Computed interface of a three-helix minibinder on a chemoreceptor zinc-binding domain protein

The target was a chemoreceptor zinc-binding domain-containing protein from Pseudomonadota. The surface covered by the binder lay mostly along one helix, where arginines (R36, R38) alternated with small or greasy residues (I35, A39, A43, A46) and with Y40 and Q42. A short loop, L48 to I50, followed it, and R54 stood in the next helix. The patch was thus both greasy and strongly positive. All structures and effects on binding reported here were computed; none has been tested at the bench.

Target sequence: MVHTHTAHDPVLDHSRRMTKEEALRQVRLAKSSHIRWRAYVQAMVAGLKIEEKRAPIHHKECDFGHWFYNDGFRAFGHWQIYQDVEYSHELLHAVYQLVFNACGNGEQARAAALAEQLVGISHSLLEAIALLEEEMQASSQELF

The starting binder, of 88 residues, placed three helices against this surface. L11 and L15 of helix 1 met target A43, A46 and L48; helix 2 supplied F35 and the acids D36 and D39; the loop prolines P47 and P48 led into helix 3, which supplied F54, D55, L58 and V62.

Starting binder sequence: MTTEEKVGELLLEALALMANTPDKEKRQEIADRFFDEVDYLAEKQSPPDDFDLFDRQLSFFVRKAAEVRLDKNAEEKYKTLFEEEVLQ

The two are predicted to dock like this:
Amino acid sequence: MVHTHTAHDPVLDHSRRMTKEEALRQVRLAKSSHIRWRAYVQAMVAGLKIEEKRAPIHHKECDFGHWFYNDGFRAFGHWQIYQDVEYSHELLHAVYQLVFNACGNGEQARAAALAEQLVGISHSLLEAIALLEEEMQASSQELF
Amino acid sequence: MTTEEKVGELLLEALALMANTPDKEKRQEIADRFFDEVDYLAEKQSPPDDFDLFDRQLSFFVRKAAEVRLDKNAEEKYKTLFEEEVLQ
């Protein structure tokens, strides 16, 4: 085991590794966040304005993205399914940007069409997240 | 009542209130309350078992609710349609 730091530097301490239970919680939160995101997109298409901080355009700025590209990436970034989730997640944010821009331009019919495409991407992302969850559950490791 | 039905009802109510609210800042307050309630529901609910059904219900409801913004009487009109087309 490569020594990195003592207990007095908790940012780099081995105690920062996550348990399987903690990783599964993050996956469950990611699924719940997608319910929220789908509702947000549909509300935007209906004409409600949403603040960017509630539904960030950039994929690294949403709550899932913060975990996914930091602690999650360190633990699972080499897994193929993690990379599949990464692709779908970035695609979802890219299409979301198009919906956001269309709504801002008053192009509601175009926004609605783009929102339908986003629904399909969200479905694919949730399927990939489910496979990631299965791989986490099947792992014999207790710490990641 | 499912999370989808609750979200749809909250959205329709928000749109109807906004249609009768001429002040832009007050309309945004109504929208923000809708988003806060969605956030609360998402924290407390498990993911739906059937996302295809969830998506169809929400898409239908949002499409119909968008017409409420243009017609002050549309809430009552679309409430009956929603019950017939989505809840059956």

Each mutant was built on the best design to that point, the incumbent.

Mutant 1. The edits were L to R at position 15, F to L at position 54 and V to A at position 62. L15 had packed against target A46 and L48, F54 against I35 and R38, and V62 against Q42. The predicted effect on target engagement was a reduction relative to the incumbent, which was retained. No reliable placement emerged for the mutant, so its new contacts could not be read. All three edits removed greasy bulk, which may explain the loss, but their shares could not be separated.

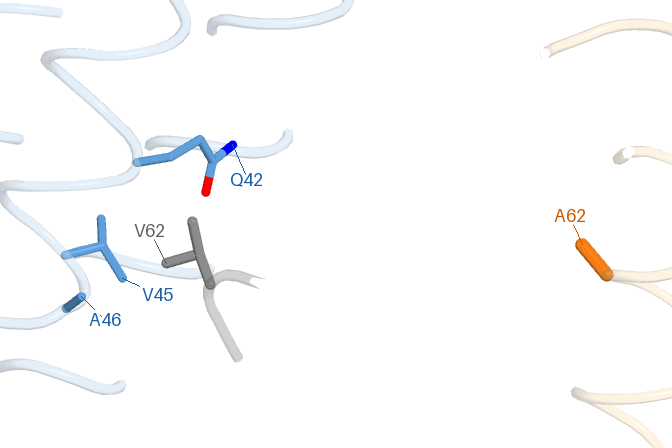
Close-up of V62A, laid onto the earlier design's pose, with the old side chain in gray, the new one in orange and target residues Q42, V45 and A46 in blue. The close-ups each come from a single predicted structure, whose polar contacts are dashed; the discussion ignores those that don't recur across predictions.

Mutant 2. P to E at position 48, in the loop, was combined with F to M at position 54, in helix 3. P48 had rested on target I35, and F54 on I35 and R38. With both edits in place, affinity was predicted to decrease, and the incumbent stayed. E48 made no lasting contact with the target, while M54 kept I35 but lost R38. A charged glutamate probably suited the greasy I35 poorly, although the edit at position 54 may have contributed.

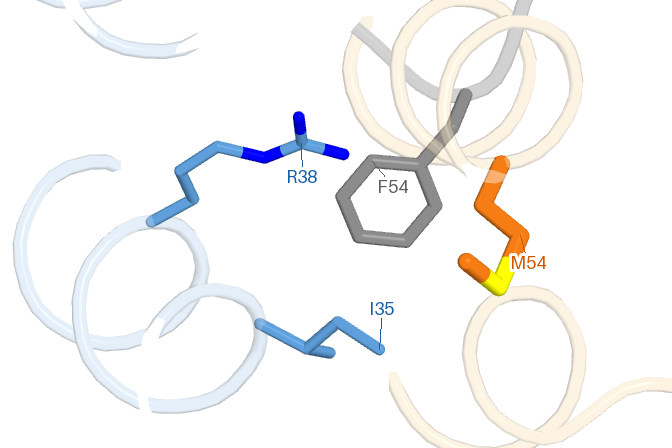
Close-up of F54M with target residues I35 and R38.

Mutant 3. Here P became K at position 48 and A became G at position 66, near the end of helix 3. P48 had touched target I35; A66 had touched nothing on the target. Judged against the incumbent, the mutant's modelled hold was looser, and it was not carried forward. Neither new residue made a lasting contact. Lysine, being charged, was probably a poor partner for I35, but glycine also tends to loosen helices, and the two effects could not be told apart.

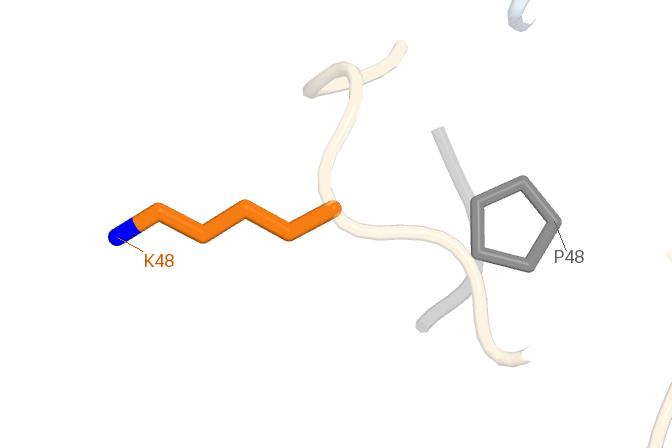
Close-up of P48K, the old binder laid onto the new pose, with no target residue near enough to be drawn.

Mutant 4. L to K at position 15 was joined to P to K at position 48. L15 had packed on target A46 and L48, and P48 on I35. The predicted effect on engagement was a large reduction relative to the incumbent, which was kept. The model settled on no dependable pose. Two greasy contacts had been exchanged for positive charges on an already positive surface, a likely but unproven cause.

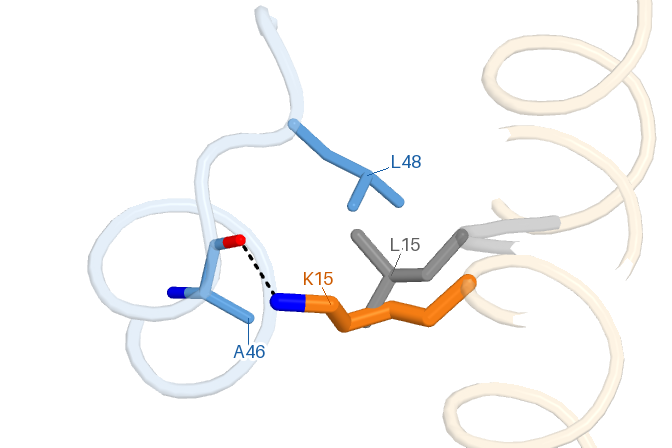
Close-up of L15K with target residues A46 and L48.

Mutant 5. A single edit, L to D at position 58, fell in the middle of helix 3, where the leucine had packed on target R38 and Q42. In this mutant affinity was expected to decrease, and the incumbent stood. D58 found no steady partner and the pose shifted: P48 came away from I35, and D55 lost both its salt bridge with R38 and its packing on V119. The likeliest reason is the loss of a greasy side chain from a packed position.

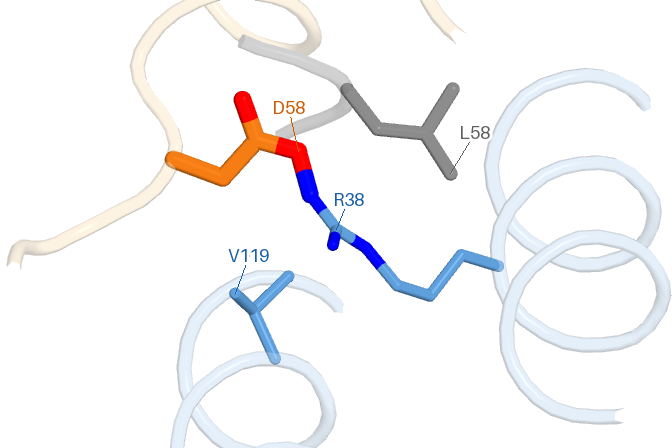
Close-up of L58D, the old binder laid onto the new pose, with target residues R38 and V119.

Mutant 6. Three edits came together: F to K at position 35, F to Y at position 51 and D to S at position 55. F35, in helix 2, had the widest reach of any binder residue, touching target Y40, A43, L48, K49, I50 and R54. F51 had packed on L126, and D55 had paired with R38 and packed on V119. Judged against the incumbent, the triple mutant's hold was predicted to be far looser, and it was set aside. No trustworthy pose was obtained. Lysine at position 35 would have put positive charge near K49 and R54, which may have contributed, but no edit could be blamed alone.

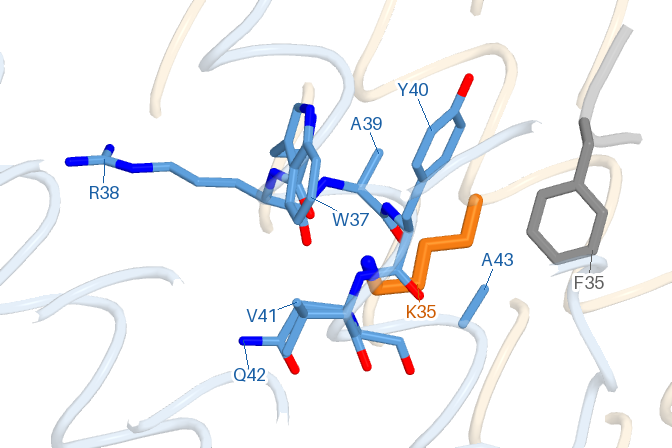
Close-up of F35K, laid onto the earlier design's pose, with target residues W37 to A43.

Mutant 7. S to P at position 59 was a lone edit in helix 3, at a serine that had only grazed target Q42. Its predicted effect on engagement was a reduction relative to the incumbent, which remained in place. P59 made no steady contact and the pose shifted. Binder Q45 gained packing on I35, while P48 lost I35, D55 lost V119 and L58 lost Q42. Proline disrupts helices, so the damage probably came through the backbone rather than through any contact of the serine itself.

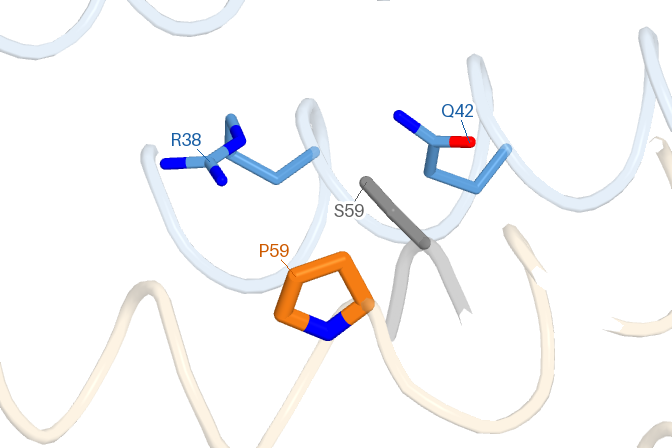
Close-up of S59P with target residues R38 and Q42.

Mutant 8. The edits were F to Y at position 35, E to R at position 37 and F to L at position 51. F35 had packed on target Y40, A43, L48, K49, I50 and R54, and F51 on L126; E37 had made no steady contact. With these edits affinity was predicted to increase, and the mutant became the incumbent. Y35 kept all its predecessor's packing and its side chain added a hydrogen bond to the backbone of L48. L51 packed on R38 and L126, with a hydrogen bond from its own backbone to R38, and binder D52 bonded to H123. D55 lost V119 and V62 lost Q42. The added hydrogen bonds may account for the gain, though R37 touched nothing and the edits were not tested apart.

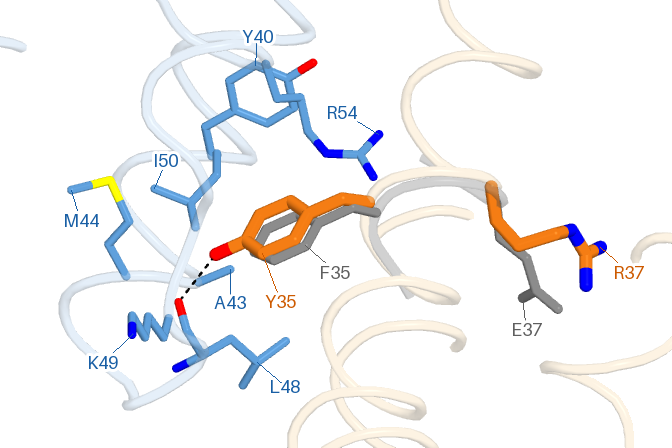
Close-up of F35Y and E37R with target residues Y40, A43, M44, L48, K49, I50 and R54.

Mutant 9. V to D at position 38 was made alone, in helix 2, where the valine had packed on target R36, A39 and Y40. Judged against the incumbent, the mutant's predicted hold was much firmer, and it became the new incumbent. D38 formed a salt bridge with R36. The pose also shifted: P47 now packed on R28 and L29, and P48 on S32, while L11 gave up A43 and L48, and L15 gave up A46. A negative charge facing an arginine is the simplest explanation, with the new loop contacts perhaps adding to it.

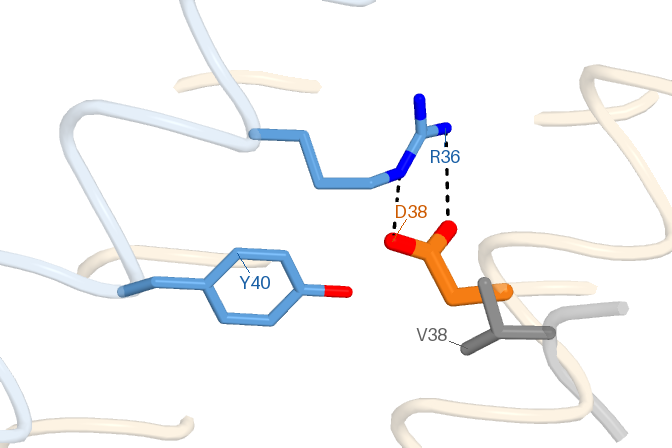
Close-up of V38D, the old binder laid onto the new pose, with target residues R36 and Y40.

Mutant 10. L to K at position 58 was another single edit. In the shifted pose this leucine packed on target R36 and A39. The predicted effect on engagement was a large reduction relative to the incumbent, which was retained. K58 held no steady contact, the pose moved, and P47 lost R28. As with aspartate at this position, a charged residue had replaced a greasy one, and the loss of that packing is the probable cause.

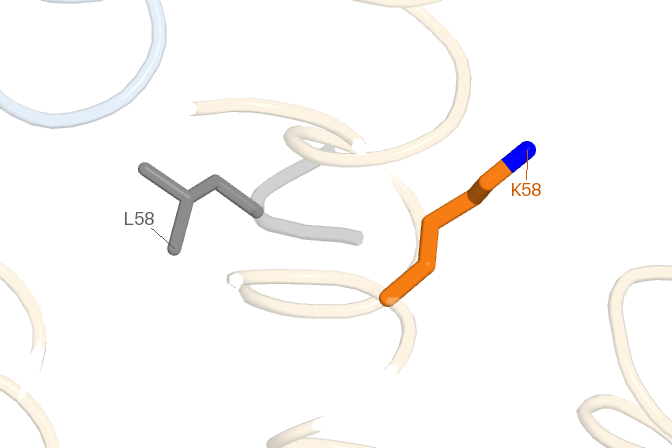
Close-up of L58K, the old binder laid onto the new pose, with no target residue near enough to be drawn.

Mutant 11. D to H at position 32, P to S at position 48 and F to Y at position 54 were introduced together. D32 had lain at the margin of target K49 and R54, P48 had packed on S32, and F54 on S32 and I35. Affinity was predicted to fall sharply, and the incumbent stayed. No pose could be relied on. Serine is more flexible than proline and may have loosened the loop, but the other two edits remained equally open to suspicion.

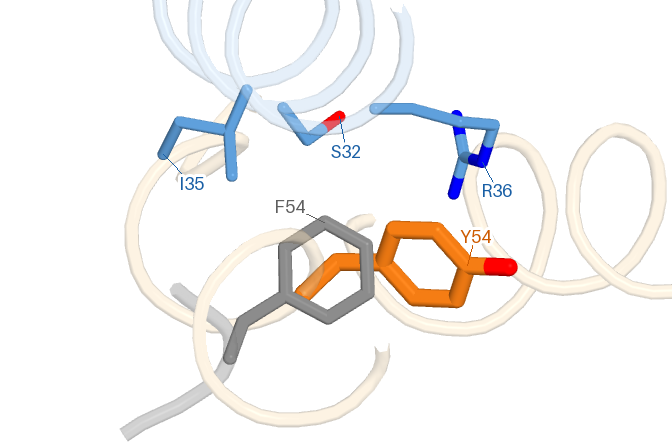
Close-up of F54Y, laid onto the earlier design's pose, with target residues S32, I35 and R36.

Mutant 12. N to Q at position 20, in helix 1, accompanied Y to F at position 35. N20 had touched nothing on the target; Y35 had packed on Y40, I50 and R54, its earlier hydrogen bond to L48 no longer present. Judged against the incumbent, the double mutant's modelled hold was firmer, and it was carried forward. F35 kept the same three partners, Q20 still touched nothing, and A66 gained packing on A46. Phenylalanine may simply have been easier to bury without a hydroxyl group, but the contacts did not settle the matter.

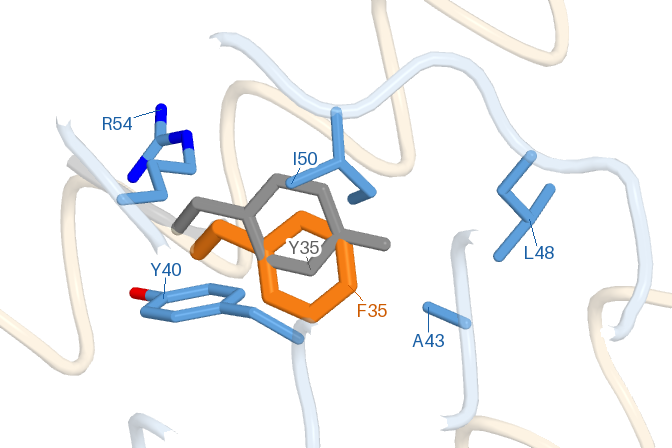
Close-up of Y35F with target residues Y40, A43, L48, I50 and R54.

Mutant 13. P to H at position 47, in the loop, was paired with A to R at position 65, in helix 3. P47 had packed on target R28 and L29, and A65 had only brushed L48. The predicted effect on engagement was a large reduction relative to the incumbent, which was kept. The pose was too uncertain for new contacts to be read. The long, charged arginine may have crowded a place that had held a small alanine, but the loss of P47 could have mattered as much.

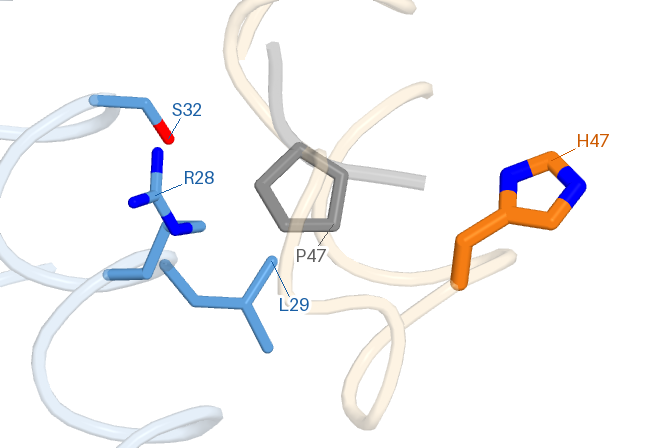
Close-up of P47H, laid onto the earlier design's pose, with target residues R28, L29 and S32.

Mutant 14. Two acids of helix 2 were edited: D to E at position 36 and D to S at position 38. D36 had formed a salt bridge with target R54, and D38 had packed on and paired with R36. Affinity was predicted to stay about where it was, and the incumbent was not replaced. E36 only skimmed R54 and S38 touched nothing, while F54 lost S32. However, binder A42 and E43 now packed on R36, and E43 formed a salt bridge with it. That substitute negative charge probably offset part of the loss.

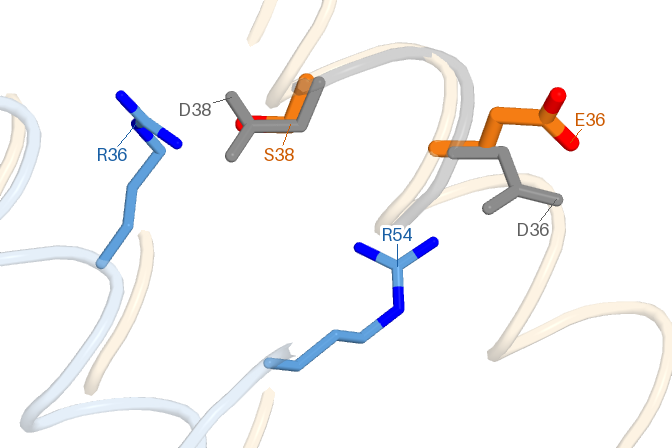
Close-up of D38S and D36E with target residues R36 and R54.

Mutant 15. P to V at position 48 was made alone. The proline had packed on target S32, and its backbone had hydrogen-bonded to R28. Judged against the incumbent, the mutant's predicted hold was far looser, and it was discarded. V48 still packed on S32, but the bond to R28 was gone and the pose had shifted. Valine is also greasy, so the loss probably reflected proline's rigidity in the loop more than its surface character.

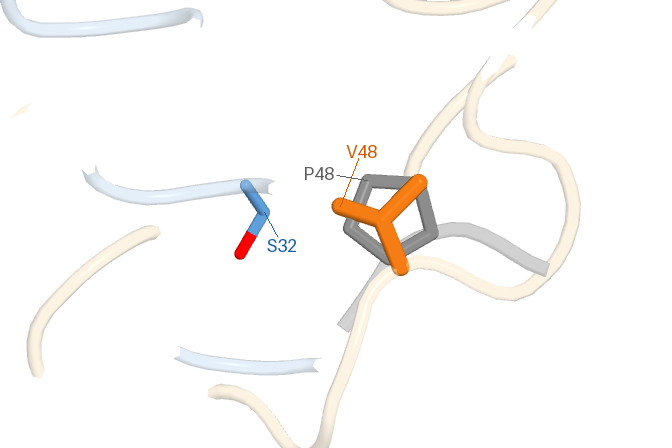
Close-up of P48V with target residue S32.

Mutant 16. The edits were D to I at position 38, D to E at position 39 and F to A at position 54. D38 had paired with target R36; D39 had formed salt bridges with R36 and R54 and a hydrogen bond to Y40; F54 had packed on S32 and I35. The predicted effect on engagement was negligible relative to the incumbent, which was kept. I38 still packed on R36, E39 held Y40 and R54 but not R36, and A54 scarcely reached I35. L58 gained I35, L51 lost S32, A66 lost A46, and binder E43 came near the like-charged D63. The retained contacts of E39 may have cushioned the change, though the balance was not fully explained.

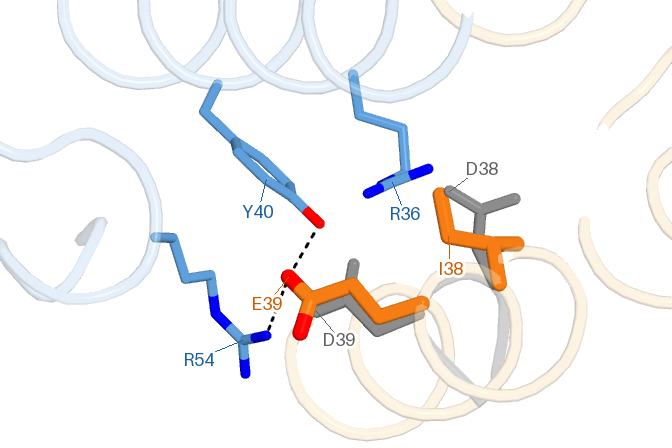
Close-up of D39E and D38I with target residues R36, Y40 and R54.

Mutant 17. D to I at position 55 was combined with A to S at position 66, both in helix 3. D55 had packed on target I35 and formed a salt bridge with R38, and A66 had packed on A46. Affinity was predicted to drop steeply, and the incumbent stood. The mutant gave no dependable pose. Isoleucine cannot pair with an arginine, which is a likely cause, although the serine at position 66 was not tested separately.

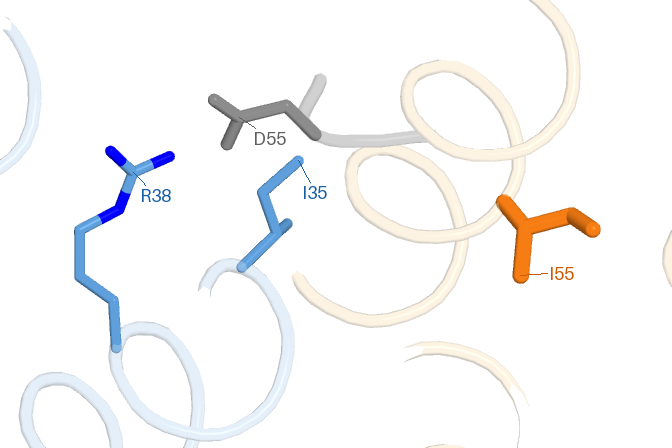
Close-up of D55I, laid onto the earlier design's pose, with target residues I35 and R38.

The best design overall was therefore mutant 12, predicted to bind far better than the starting binder. It differed from the start by N20Q, E37R, V38D and F51L, with phenylalanine restored at position 35.

Final binder sequence: MTTEEKVGELLLEALALMAQTPDKEKRQEIADRFFDRDDYLAEKQSPPDDLDLFDRQLSFFVRKAAEVRLDKNAEEKYKTLFEEEVLQ

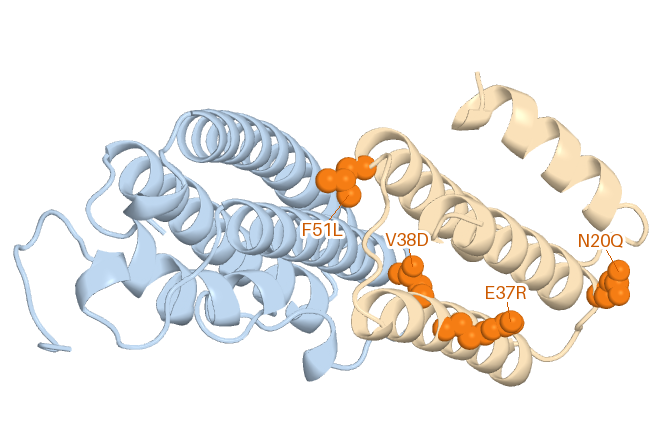
The whole final complex, with the target in pale blue, the binder in pale orange and the side chains that differ from the start shown as orange spheres.

Taken together, the predictions favored a binder that answered both characters of this surface. Against the arginines they favored acids: D38 facing target R36, D36 facing R54, D39 reaching both, and D55 facing R38. The gain from D38 was the clearest, since that edit was made alone, yet serine or isoleucine there was tolerated in company with other edits, so the charge was helpful rather than indispensable. Both losses at position 55 came in combinations.

Against the greasy stretches, the predictions favored an aromatic at position 35, over Y40, I50 and R54, and leucine at position 58, where either charge was harmful on its own. Position 48 favored proline: valine alone was costly, and glutamate, lysine and serine all appeared in weaker mutants. P47, L51, V62 and A66 also lined the final interface, but their separate worth was not established. Nor was that of F54, since alanine there was tolerated in one combination while leucine, methionine and tyrosine accompanied losses. What the predictions advised against was charge in place of L58, proline within helix 3 at position 59, and any replacement of the loop proline P48.